User: An aspartate flanked by cysteine and glycine sits in a loop of my target, an MqsR family type II toxin from Pseudomonadota. An antibody Fv is designed to cover it.

Target: MPVKRTPHHDLKAIQAKFADVDTLEITSKAARDAQKIGYSLEDIVDVVQALEPGDFIKSETAHNPPNHRLWHDTYNIPCDGLWLYLKFAGETLIDVVLTSFKEV

Starting Fv: VH: QVQLVQSGAEVKKPGSSVKVSCKASGYDFSNSIISWVRQAPGQGLEYLGYILTLSGYTNYNDKFKGRVTITADKSTSTAYMELSSLRSEDTAVYYCARAIAFPSPSKGGVWGQGTMVTVSS VL: DVVMTQSPLSLPVTLGQPASISCRSSQSLQHNGGNNYLYWFQQRPGQSPRRLIYKASRRISGVPDRFSGSGSGTDFTLKISRVEAEDVGVYYCMQNLQSPLTFGQGTKLEIK

Co-folded model of the target and the binder:
Amino acid sequence: MPVKRTPHHDLKAIQAKFADVDTLEITSKAARDAQKIGYSLEDIVDVVQALEPGDFIKSETAHNPPNHRLWHDTYNIPCDGLWLYLKFAGETLIDVVLTSFKEV
Amino acid sequence: QVQLVQSGAEVKKPGSSVKVSCKASGYDFSNSIISWVRQAPGQGLEYLGYILTLSGYTNYNDKFKGRVTITADKSTSTAYMELSSLRSEDTAVYYCARAIAFPSPSKGGVWGQGTMVTVSS
Amino acid sequence: DVVMTQSPLSLPVTLGQPASISCRSSQSLQHNGGNNYLYWFQQRPGQSPRRLIYKASRRISGVPDRFSGSGSGTDFTLKISRVEAEDVGVYYCMQNLQSPLTFGQGTKLEIK
């Protein structure tokens, strides 16, 4: 499975797409996980806007089921005493979704 | 606008306890993180810990573990910090705060006005 | 715990002159060779602290551009290009790379 050390999805483009609660594309699981640690949808948008290239961890294609066109970009960012794990999944920017938002 | 309003100043004797309240408004308190920090007169800032208001989960600075208890009441949108076995060196201004280490340009930290706790015999 | 050490602890400055405050951490605040999770706060007399700088060098909205942060790893600096009367107060660095959050001792800026 391909893994790379640079983001597949352009971070500034993700930030532009997910600029507010109304444009945020997030899975129900990611939203529930964020809620459990005190993050509202507005807080999630704020954290996405705070991401920087140095917060990037890895990019890899989907494993289950395997899909070489579906890329997962993983970020870690420290916030208010927590380390947060964020993951964006999609084939292209058009269909990218925030699929993980949880404590590392 | 987001506000944190704290209870008034307290004078306490050594060995007693103090409970400081922090009432939140202007956002959804039931799903937030509230941190507590103190500042002794003429001294720097010292972190006490935080609470996740939804679950009630707390994380304390080990220096205060065993003496500090942080709680939240979602029905009144109020967080509390209780410090027990008070000593004279616990004399300080106690602050509650939201987003003190939030890494966003648009979401600055919000601090309460502070509560002076004086411990003297 | 990550120890944060500020210098100087007292900083008398003439109005209109520059000021510089140093902050050193006992461990690197740089995450994965990237961002530095260091913050600067200002506490004006009689007020609660407010955040000035996040991620070592980024200004919070509404903070005047005469404030700038720099540094990486373990050595950081806050500069005020031209001190104004309203800048009087105590300045703190803080780290949020490692738990618990820890602050420097503070630098008291005064007009001489």
């Amino acid at each position: 499975m391909p893994v790379k050390r640079t983001p597949h999805h352009d971070l500034k483009a993700i930030q532009a797409k997910f600029a507010d609660v109304d444009t945020l594309e997030i899975t129900s699981k990611a939203a529930r996980d964020a809620q459990k640690i005190g993050y509202s949808l507005e807080d999630i948008v704020d954290v996405v806007q705070a991401l920087e290239p140095g917060d990037f961890i890895k990019s890899e294609t989907a494993h289950n089921p395997p899909n070489h066109r579906l890329w997962h970009d993983t970020y870690n960012i420290p916030c208010d005493g927590l380390w947060l794990y964020l993951k964006f999944a999609g084939e292209t920017l058009i269909d990218v979704v925030l699929t993980s938002f949880k404590e590392v | 606008q987001v506000q944190l309003v704290q209870s008034g100043a307290e004078v306490k004797k050594p060995g007693s306890s103090v409970k400081v309240s922090c009432k939140a408004s202007g956002y959804d308190f039931s799903n937030s993180i509230i941190s507590w920090v103190r500042q002794a007169p003429g001294q720097g800032l010292e972190y006490l810990g935080y609470i996740l208001t939804l679950s009630g989960y707390t994380n304390y600075n080990d220096k205060f573990k065993g003496r500090v208890t942080i709680t939240a009441d979602k029905s009144t949108s109020t967080a509390y910090m209780e410090l027990s076995s008070l000593r004279s060196e616990d004399t300080a201004v106690y602050y509650c705060a939201r987003a003190i280490a939030f890494p966003s340009p648009s979401k600055g930290g919000v601090w309460g006005q502070g509560t002076m706790v004086t411990v003297s015999s | 715990d990550v120890v944060m050490t500020q210098s100087p602890l007292s900083l008398p400055v003439t109005l209109g002159q520059p000021a510089s405050i140093s902050c050193r951490s006992s461990q690197s605040l740089q995450h994965n060779g990237g961002n530095n999770y260091l913050y600067w706060f200002q506490q004006r007399p009689g007020q609660s602290p407010r955040r000035l700088i996040y991620k070592a060098s980024r200004r919070i909205s509404g903070v005047p551009d005469r404030f700038s942060g720099s540094g990486s790893g373990t050595d950081f600096t806050l500069k005020i290009s031209r001190v104004e009367a309203e800048d009087v107060g105590v300045y703190y660095c803080m780290q949020n790379l490692q738990s618990p959050l820890t602050f420097g001792q503070g630098t008291k800026l005064e007009i001489k």

How do they meet?

Advisor: CDR-H3 reaches that residue, Asp80, and a nearby acidic helix, while the light chain contacts Glu52, Asp55 and Trp83. All structures and binding effects here are computed, not measured. H: and L: mark heavy and light chain residues, numbered sequentially along each chain; unprefixed residues are the target's. Each swap is made on the parent sequence, the best design so far.

User: In CDR-H3, the backbone of H:Ile100 hydrogen-bonds to Asp80. How does H:Ile100→Arg stack up against the parent sequence?

Advisor: Behind it in predicted binding. No reliable pose emerges, so contacts cannot explain why.

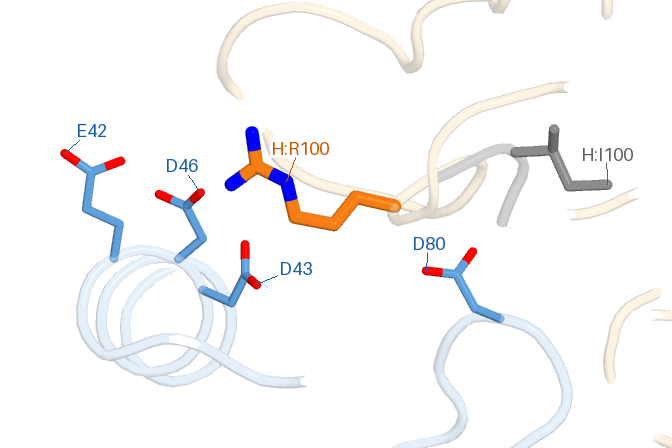
H:Ile100→Arg overlaid on the parent's pose, with the old side chain gray, the new one orange, and target residues Glu42, Asp43, Asp46 and Asp80 blue. Each close-up shows one of several predicted models, with close polar atoms joined by dashes; the description keeps to bonds found in a majority of the models.

User: H:Leu52 in CDR-H2 rests against Ile37. Does H:Leu52→Asp improve binding?

Advisor: No, it is predicted to bind worse. Its placement is uncertain, but a carboxylate probably suits this hydrophobic neighbor poorly.

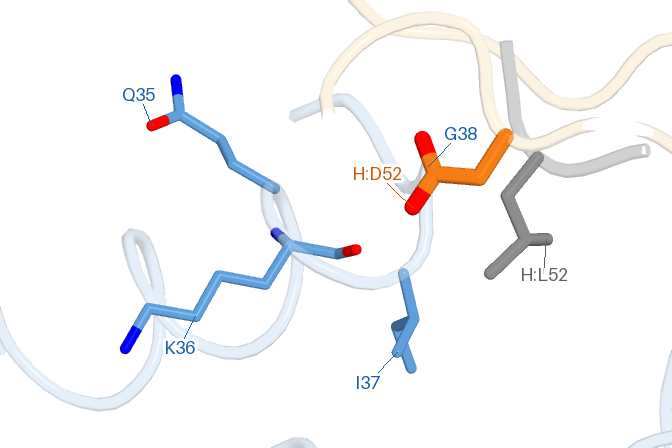
H:Leu52→Asp beside Gln35, Lys36, Ile37 and Gly38.

User: L:Leu97 in CDR-L3 lies against Trp83 and hydrogen-bonds to it through the backbone. Does L:Leu97→His bring stronger binding?

Advisor: No, predicted binding roughly matches the parent's. The hydrogen bond survives while the packing goes, so that packing seems to add little.

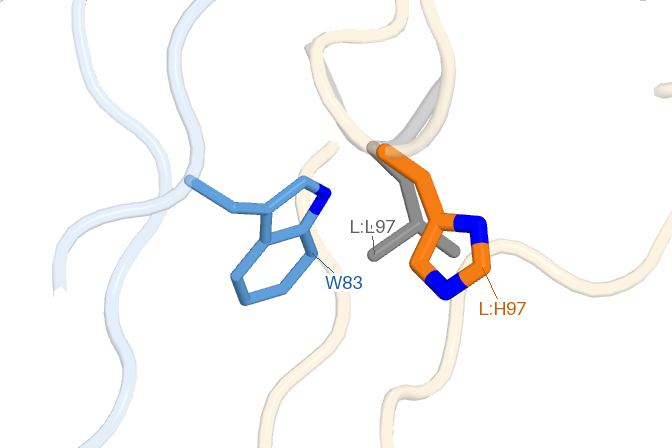
L:Leu97→His beside Trp83.

User: H:Lys107 in CDR-H3 forms salt bridges with Asp43 and Asp46. Would H:Lys107→Pro bind any differently?

Advisor: Yes, more weakly in the prediction, with no dependable pose. Proline's rigid ring may distort the loop, so the lost charge need not be the cause.

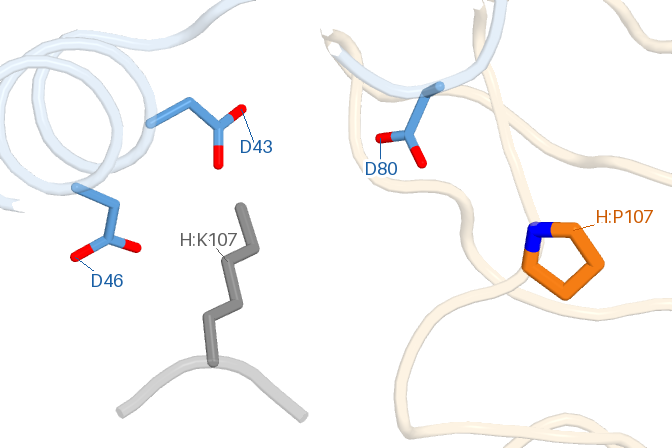
H:Lys107→Pro overlaid on the parent's pose, with Asp43, Asp46 and Asp80.

User: L:Leu101 in CDR-L3 only grazes Gly81. How does the L:Leu101→His variant compare?

Advisor: Roughly level in computed binding. Histidine hydrogen-bonds to the Gly81 backbone, perhaps only repaying the cost of shedding water.

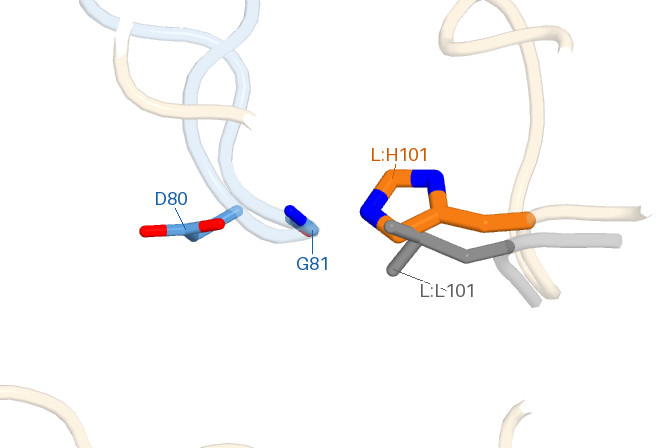
L:Leu101→His near Asp80 and Gly81.

User: H:Pro103 in CDR-H3 nestles against Ala50, Ile77 and Cys79. Does H:Pro103→Thr bind better?

Advisor: No, predicted binding drops. The pose is unresolved, but threonine is more polar and flexible, plausibly a poorer match for this nonpolar patch.

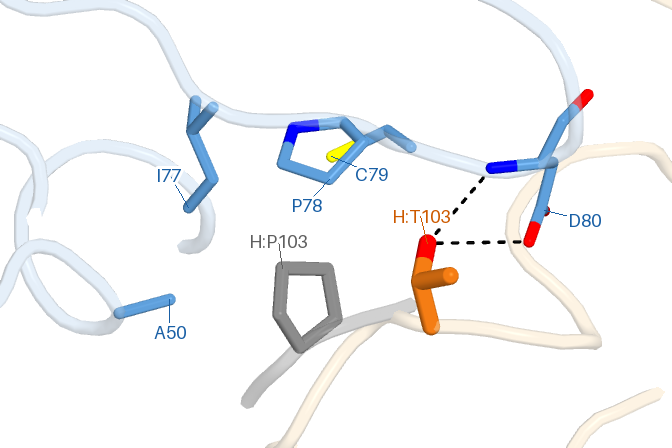
H:Pro103→Thr with Ala50, Ile77 and Cys79.

User: H:Ala101, also in CDR-H3, offers Asp80 a backbone hydrogen bond. Does H:Ala101→Tyr strengthen binding?

Advisor: No, modelled binding weakens. There is no trustworthy structure, though a bulky ring might crowd the loop around Asp80.

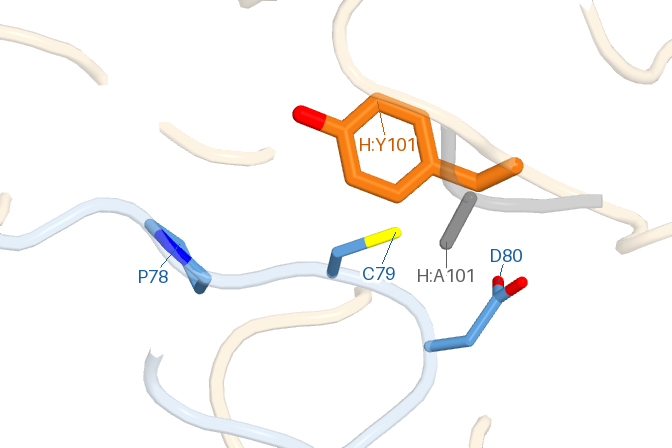
H:Ala101→Tyr near Pro78, Cys79 and Asp80.

User: L:Asn96 in CDR-L3 skims the stretch from Pro78 to Gly81. Would L:Asn96→Asp change binding?

Advisor: Yes, it is predicted to bind more strongly, and this variant becomes the parent sequence. The aspartate hydrogen-bonds to the backbone of Asp80 and Gly81, probably because a carboxylate is a good acceptor for backbone amides. Nearby, H:Ala101 gains a backbone-to-backbone bond with Asp80 as H:Phe102 loses its bond there. H:Ile33 settles against Ile37, and L:Leu101 against Gly81.

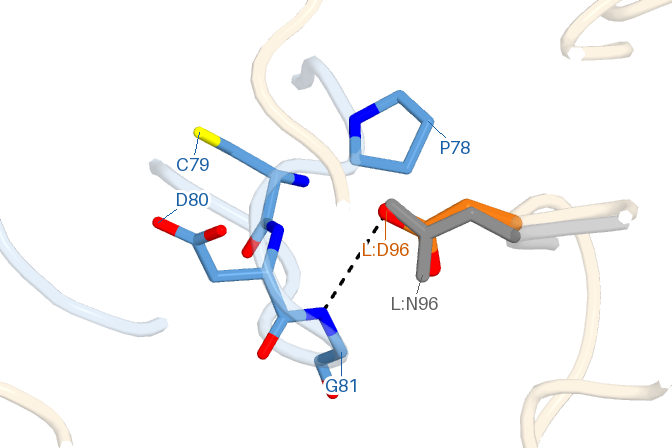
L:Asn96→Asp with Pro78, Cys79, Asp80 and Gly81.

User: In this parent, L:Leu97 still leans on Trp83. How does L:Leu97→Tyr stack up?

Advisor: Behind the parent in predicted binding. Tyrosine packs against Trp83 and makes a backbone hydrogen bond to it, but H:Ile33 loses Leu82 and the bonds around Asp55 rearrange. The larger ring may shift the fit, though the contacts give no clear cause.

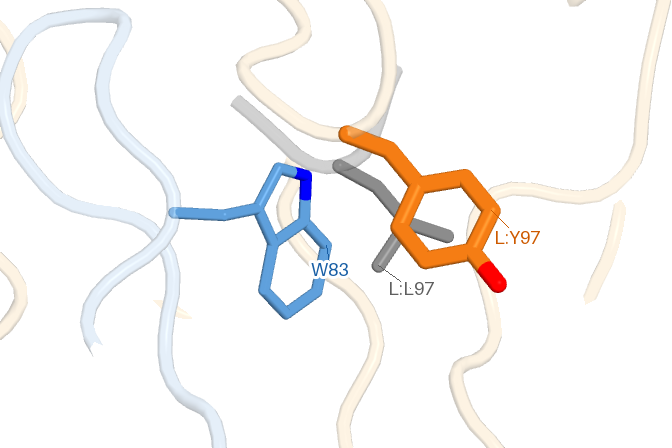
L:Leu97→Tyr beside Trp83.

User: H:Ile33 in CDR-H1 touches Ile37, Tyr39 and Leu82. Does H:Ile33→Arg make the Fv bind better?

Advisor: Yes, predicted binding goes up, and the swap is carried forward. Arginine gives up Tyr39 but keeps Ile37 and Leu82, adding a salt bridge to Asp80 and a hydrogen bond to its backbone. Its long stem seems to stand in for isoleucine while its charged tip reaches the acid.

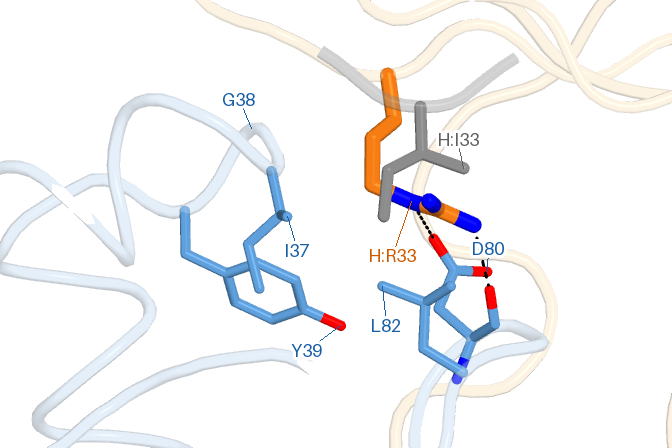
H:Ile33→Arg with Ile37, Tyr39, Asp80 and Leu82.

User: L:Asp96 holds the backbone of Asp80 and Gly81. Does reverting it, L:Asp96→Asn, bring stronger binding?

Advisor: No, computed binding weakens, so aspartate stays. Asparagine bonds to the Pro78 backbone instead, and a salt bridge gained between L:Lys55 and Asp55 apparently cannot compensate. The carboxylate again looks better suited to this loop.

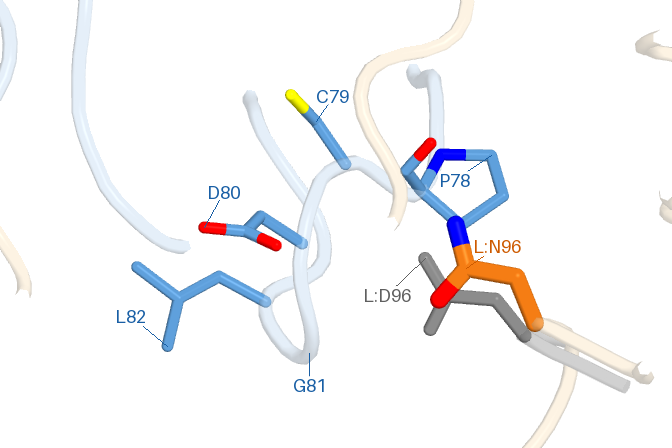
L:Asp96→Asn beside the stretch from Pro78 to Leu82.

User: L:Ser99 in CDR-L3 just reaches Gly81. Would L:Ser99→Tyr bind any differently?

Advisor: No, essentially no differently in the prediction, so serine stays. Tyrosine lies against Gly81 while L:Leu101 loses its packing there, so one contact may simply replace the other.

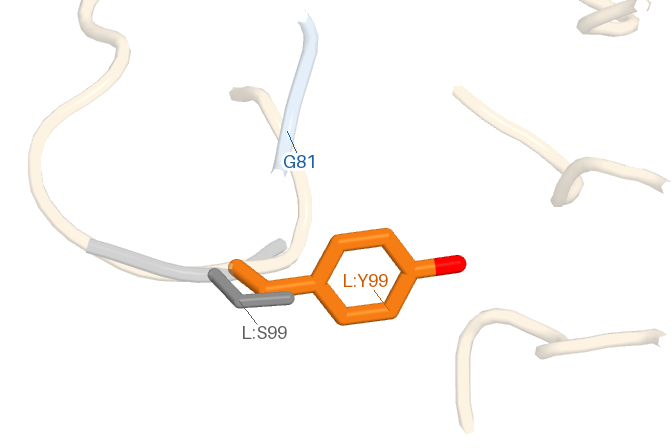
L:Ser99→Tyr beside Gly81.

User: H:Lys107 still pairs with Asp43 and Asp46. How does the H:Lys107→Gly variant compare with the parent sequence?

Advisor: Roughly level in modelled binding, and the parent keeps lysine. Glycine loses both salt bridges and merely brushes Asp46. Those bridges therefore seem to add little, which suggests that proline's problem at this position is its backbone constraint.

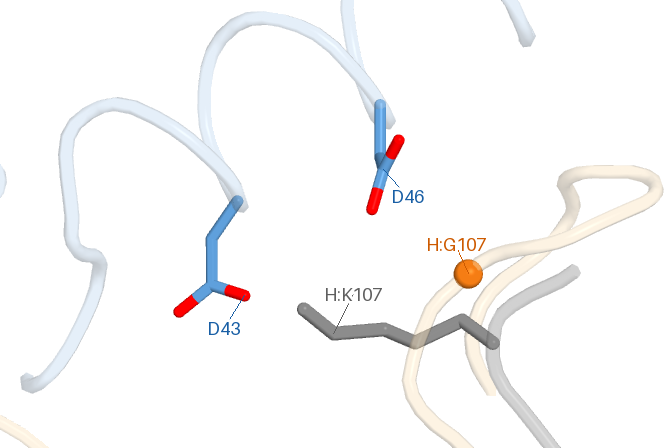
H:Lys107→Gly with Asp43 and Asp46.

User: H:Pro103 now sits against Ile77 and Cys79. Does H:Pro103→Lys make the Fv bind better?

Advisor: No, it is predicted to bind far worse. Lysine leaves both residues and only grazes Ala50. H:Ser104 picks up contacts with Asp46, but Asp80 loses its salt bridge with H:Arg33 and its backbone-to-backbone bond with H:Ala101. A long, charged side chain probably fits the nonpolar patch badly, and the disturbance appears to spread to the grip on Asp80.

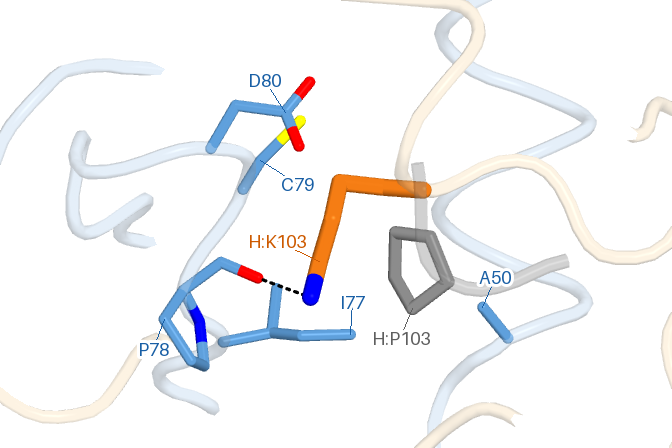
H:Pro103→Lys with Ala50, Ile77, Cys79 and Asp80.

User: H:Arg33 bonds to Asp80 and rests against Ile37 and Leu82. Does H:Arg33→Asn bring stronger binding?

Advisor: No, computed binding weakens greatly. Asparagine makes only glancing contact with all three. New hydrogen bonds, from the H:Ala99 backbone to Asp80 and from H:Ser106 to Asp46, do not make up the loss. Short and neutral, asparagine seems to offer neither isoleucine's packing nor arginine's charge pairing.

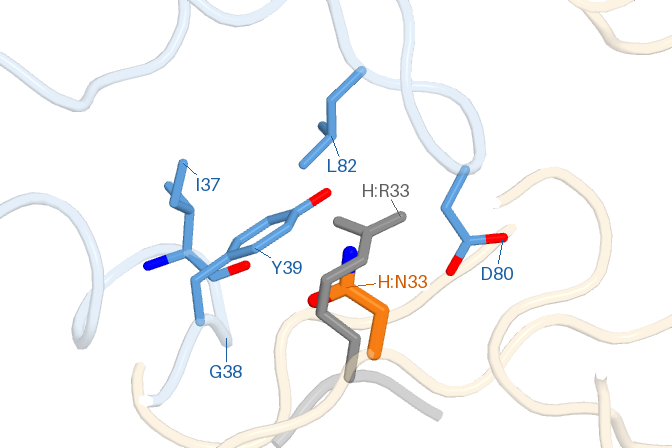
H:Arg33→Asn with Ile37, Tyr39, Asp80 and Leu82.

User: H:Ser104 in CDR-H3 lightly brushes Asp46 and Ala50. Would H:Ser104→Gly change binding?

Advisor: Yes, it is predicted to bind more strongly and becomes the parent sequence. Glycine itself hardly meets Asp46, but other contacts shift. H:Pro103 trades Ile77 for Ala50, H:Pro105 settles against Asp46, and H:Ser35 hydrogen-bonds to Asp80. Meanwhile, L:Lys55 loses a salt bridge with Glu52, and L:Asp96 its bond to the Asp80 backbone. A flexible residue between two prolines may let the loop seat better.

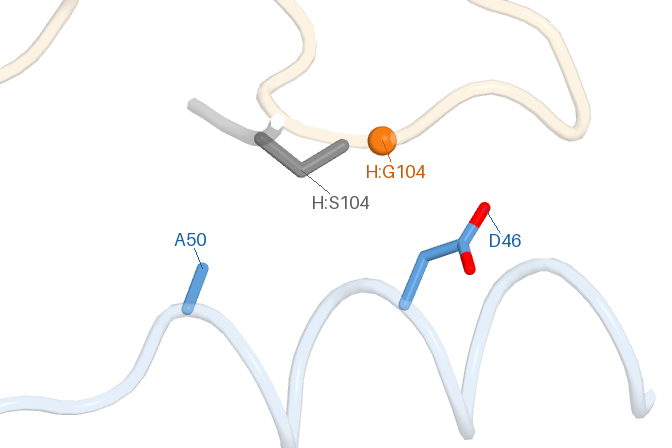
H:Ser104→Gly near Asp46 and Ala50.

User: Which design is best overall?

Advisor: The one carrying H:Ile33→Arg/H:Ser104→Gly/L:Asn96→Asp. It is predicted to bind far better than the starting Fv, and its interface is modelled with confidence.

Final Fv: VH: QVQLVQSGAEVKKPGSSVKVSCKASGYDFSNSRISWVRQAPGQGLEYLGYILTLSGYTNYNDKFKGRVTITADKSTSTAYMELSSLRSEDTAVYYCARAIAFPGPSKGGVWGQGTMVTVSS VL: DVVMTQSPLSLPVTLGQPASISCRSSQSLQHNGGNNYLYWFQQRPGQSPRRLIYKASRRISGVPDRFSGSGSGTDFTLKISRVEAEDVGVYYCMQDLQSPLTFGQGTKLEIK

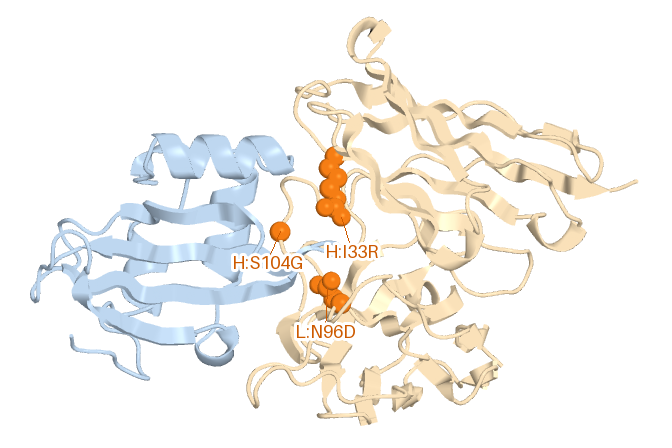
The whole final complex, with the target pale blue, the Fv pale orange, and the positions of H:Ile33→Arg/H:Ser104→Gly/L:Asn96→Asp as orange spheres.

User: What does this target want from a binder?

Advisor: The predictions favor surrounding Asp80. H:Arg33 supplies a long, positively charged side chain, while H:Ser35 and the backbones of H:Ile100 and H:Ala101 add hydrogen bonds. Beside the same loop, L:Asp96 is preferred to asparagine, although its exact contacts vary between models.

They also favor nonpolar side chains on the nonpolar patches: H:Leu52 against Ile37, and H:Pro103 against Ala50 and Cys79, with flexible H:Gly104 next to it. In the final model, H:Phe102 covers Tyr39, Val47 and Cys79, and L:Asn35, L:Tyr37, L:Lys55 and L:Arg58 give polar or basic partners to the Glu52 and Asp55 pair, though no variant tests those positions.

They disfavor a short polar replacement for H:Arg33 and lysine for H:Pro103 most sharply. Also disfavored are threonine for H:Pro103, an acid for H:Leu52, arginine for H:Ile100, bulky tyrosine for H:Ala101 or L:Leu97, and proline for H:Lys107. The salt bridges of H:Lys107, and new Gly81 contacts made by replacing L:Ser99 or L:Leu101, make little predicted difference.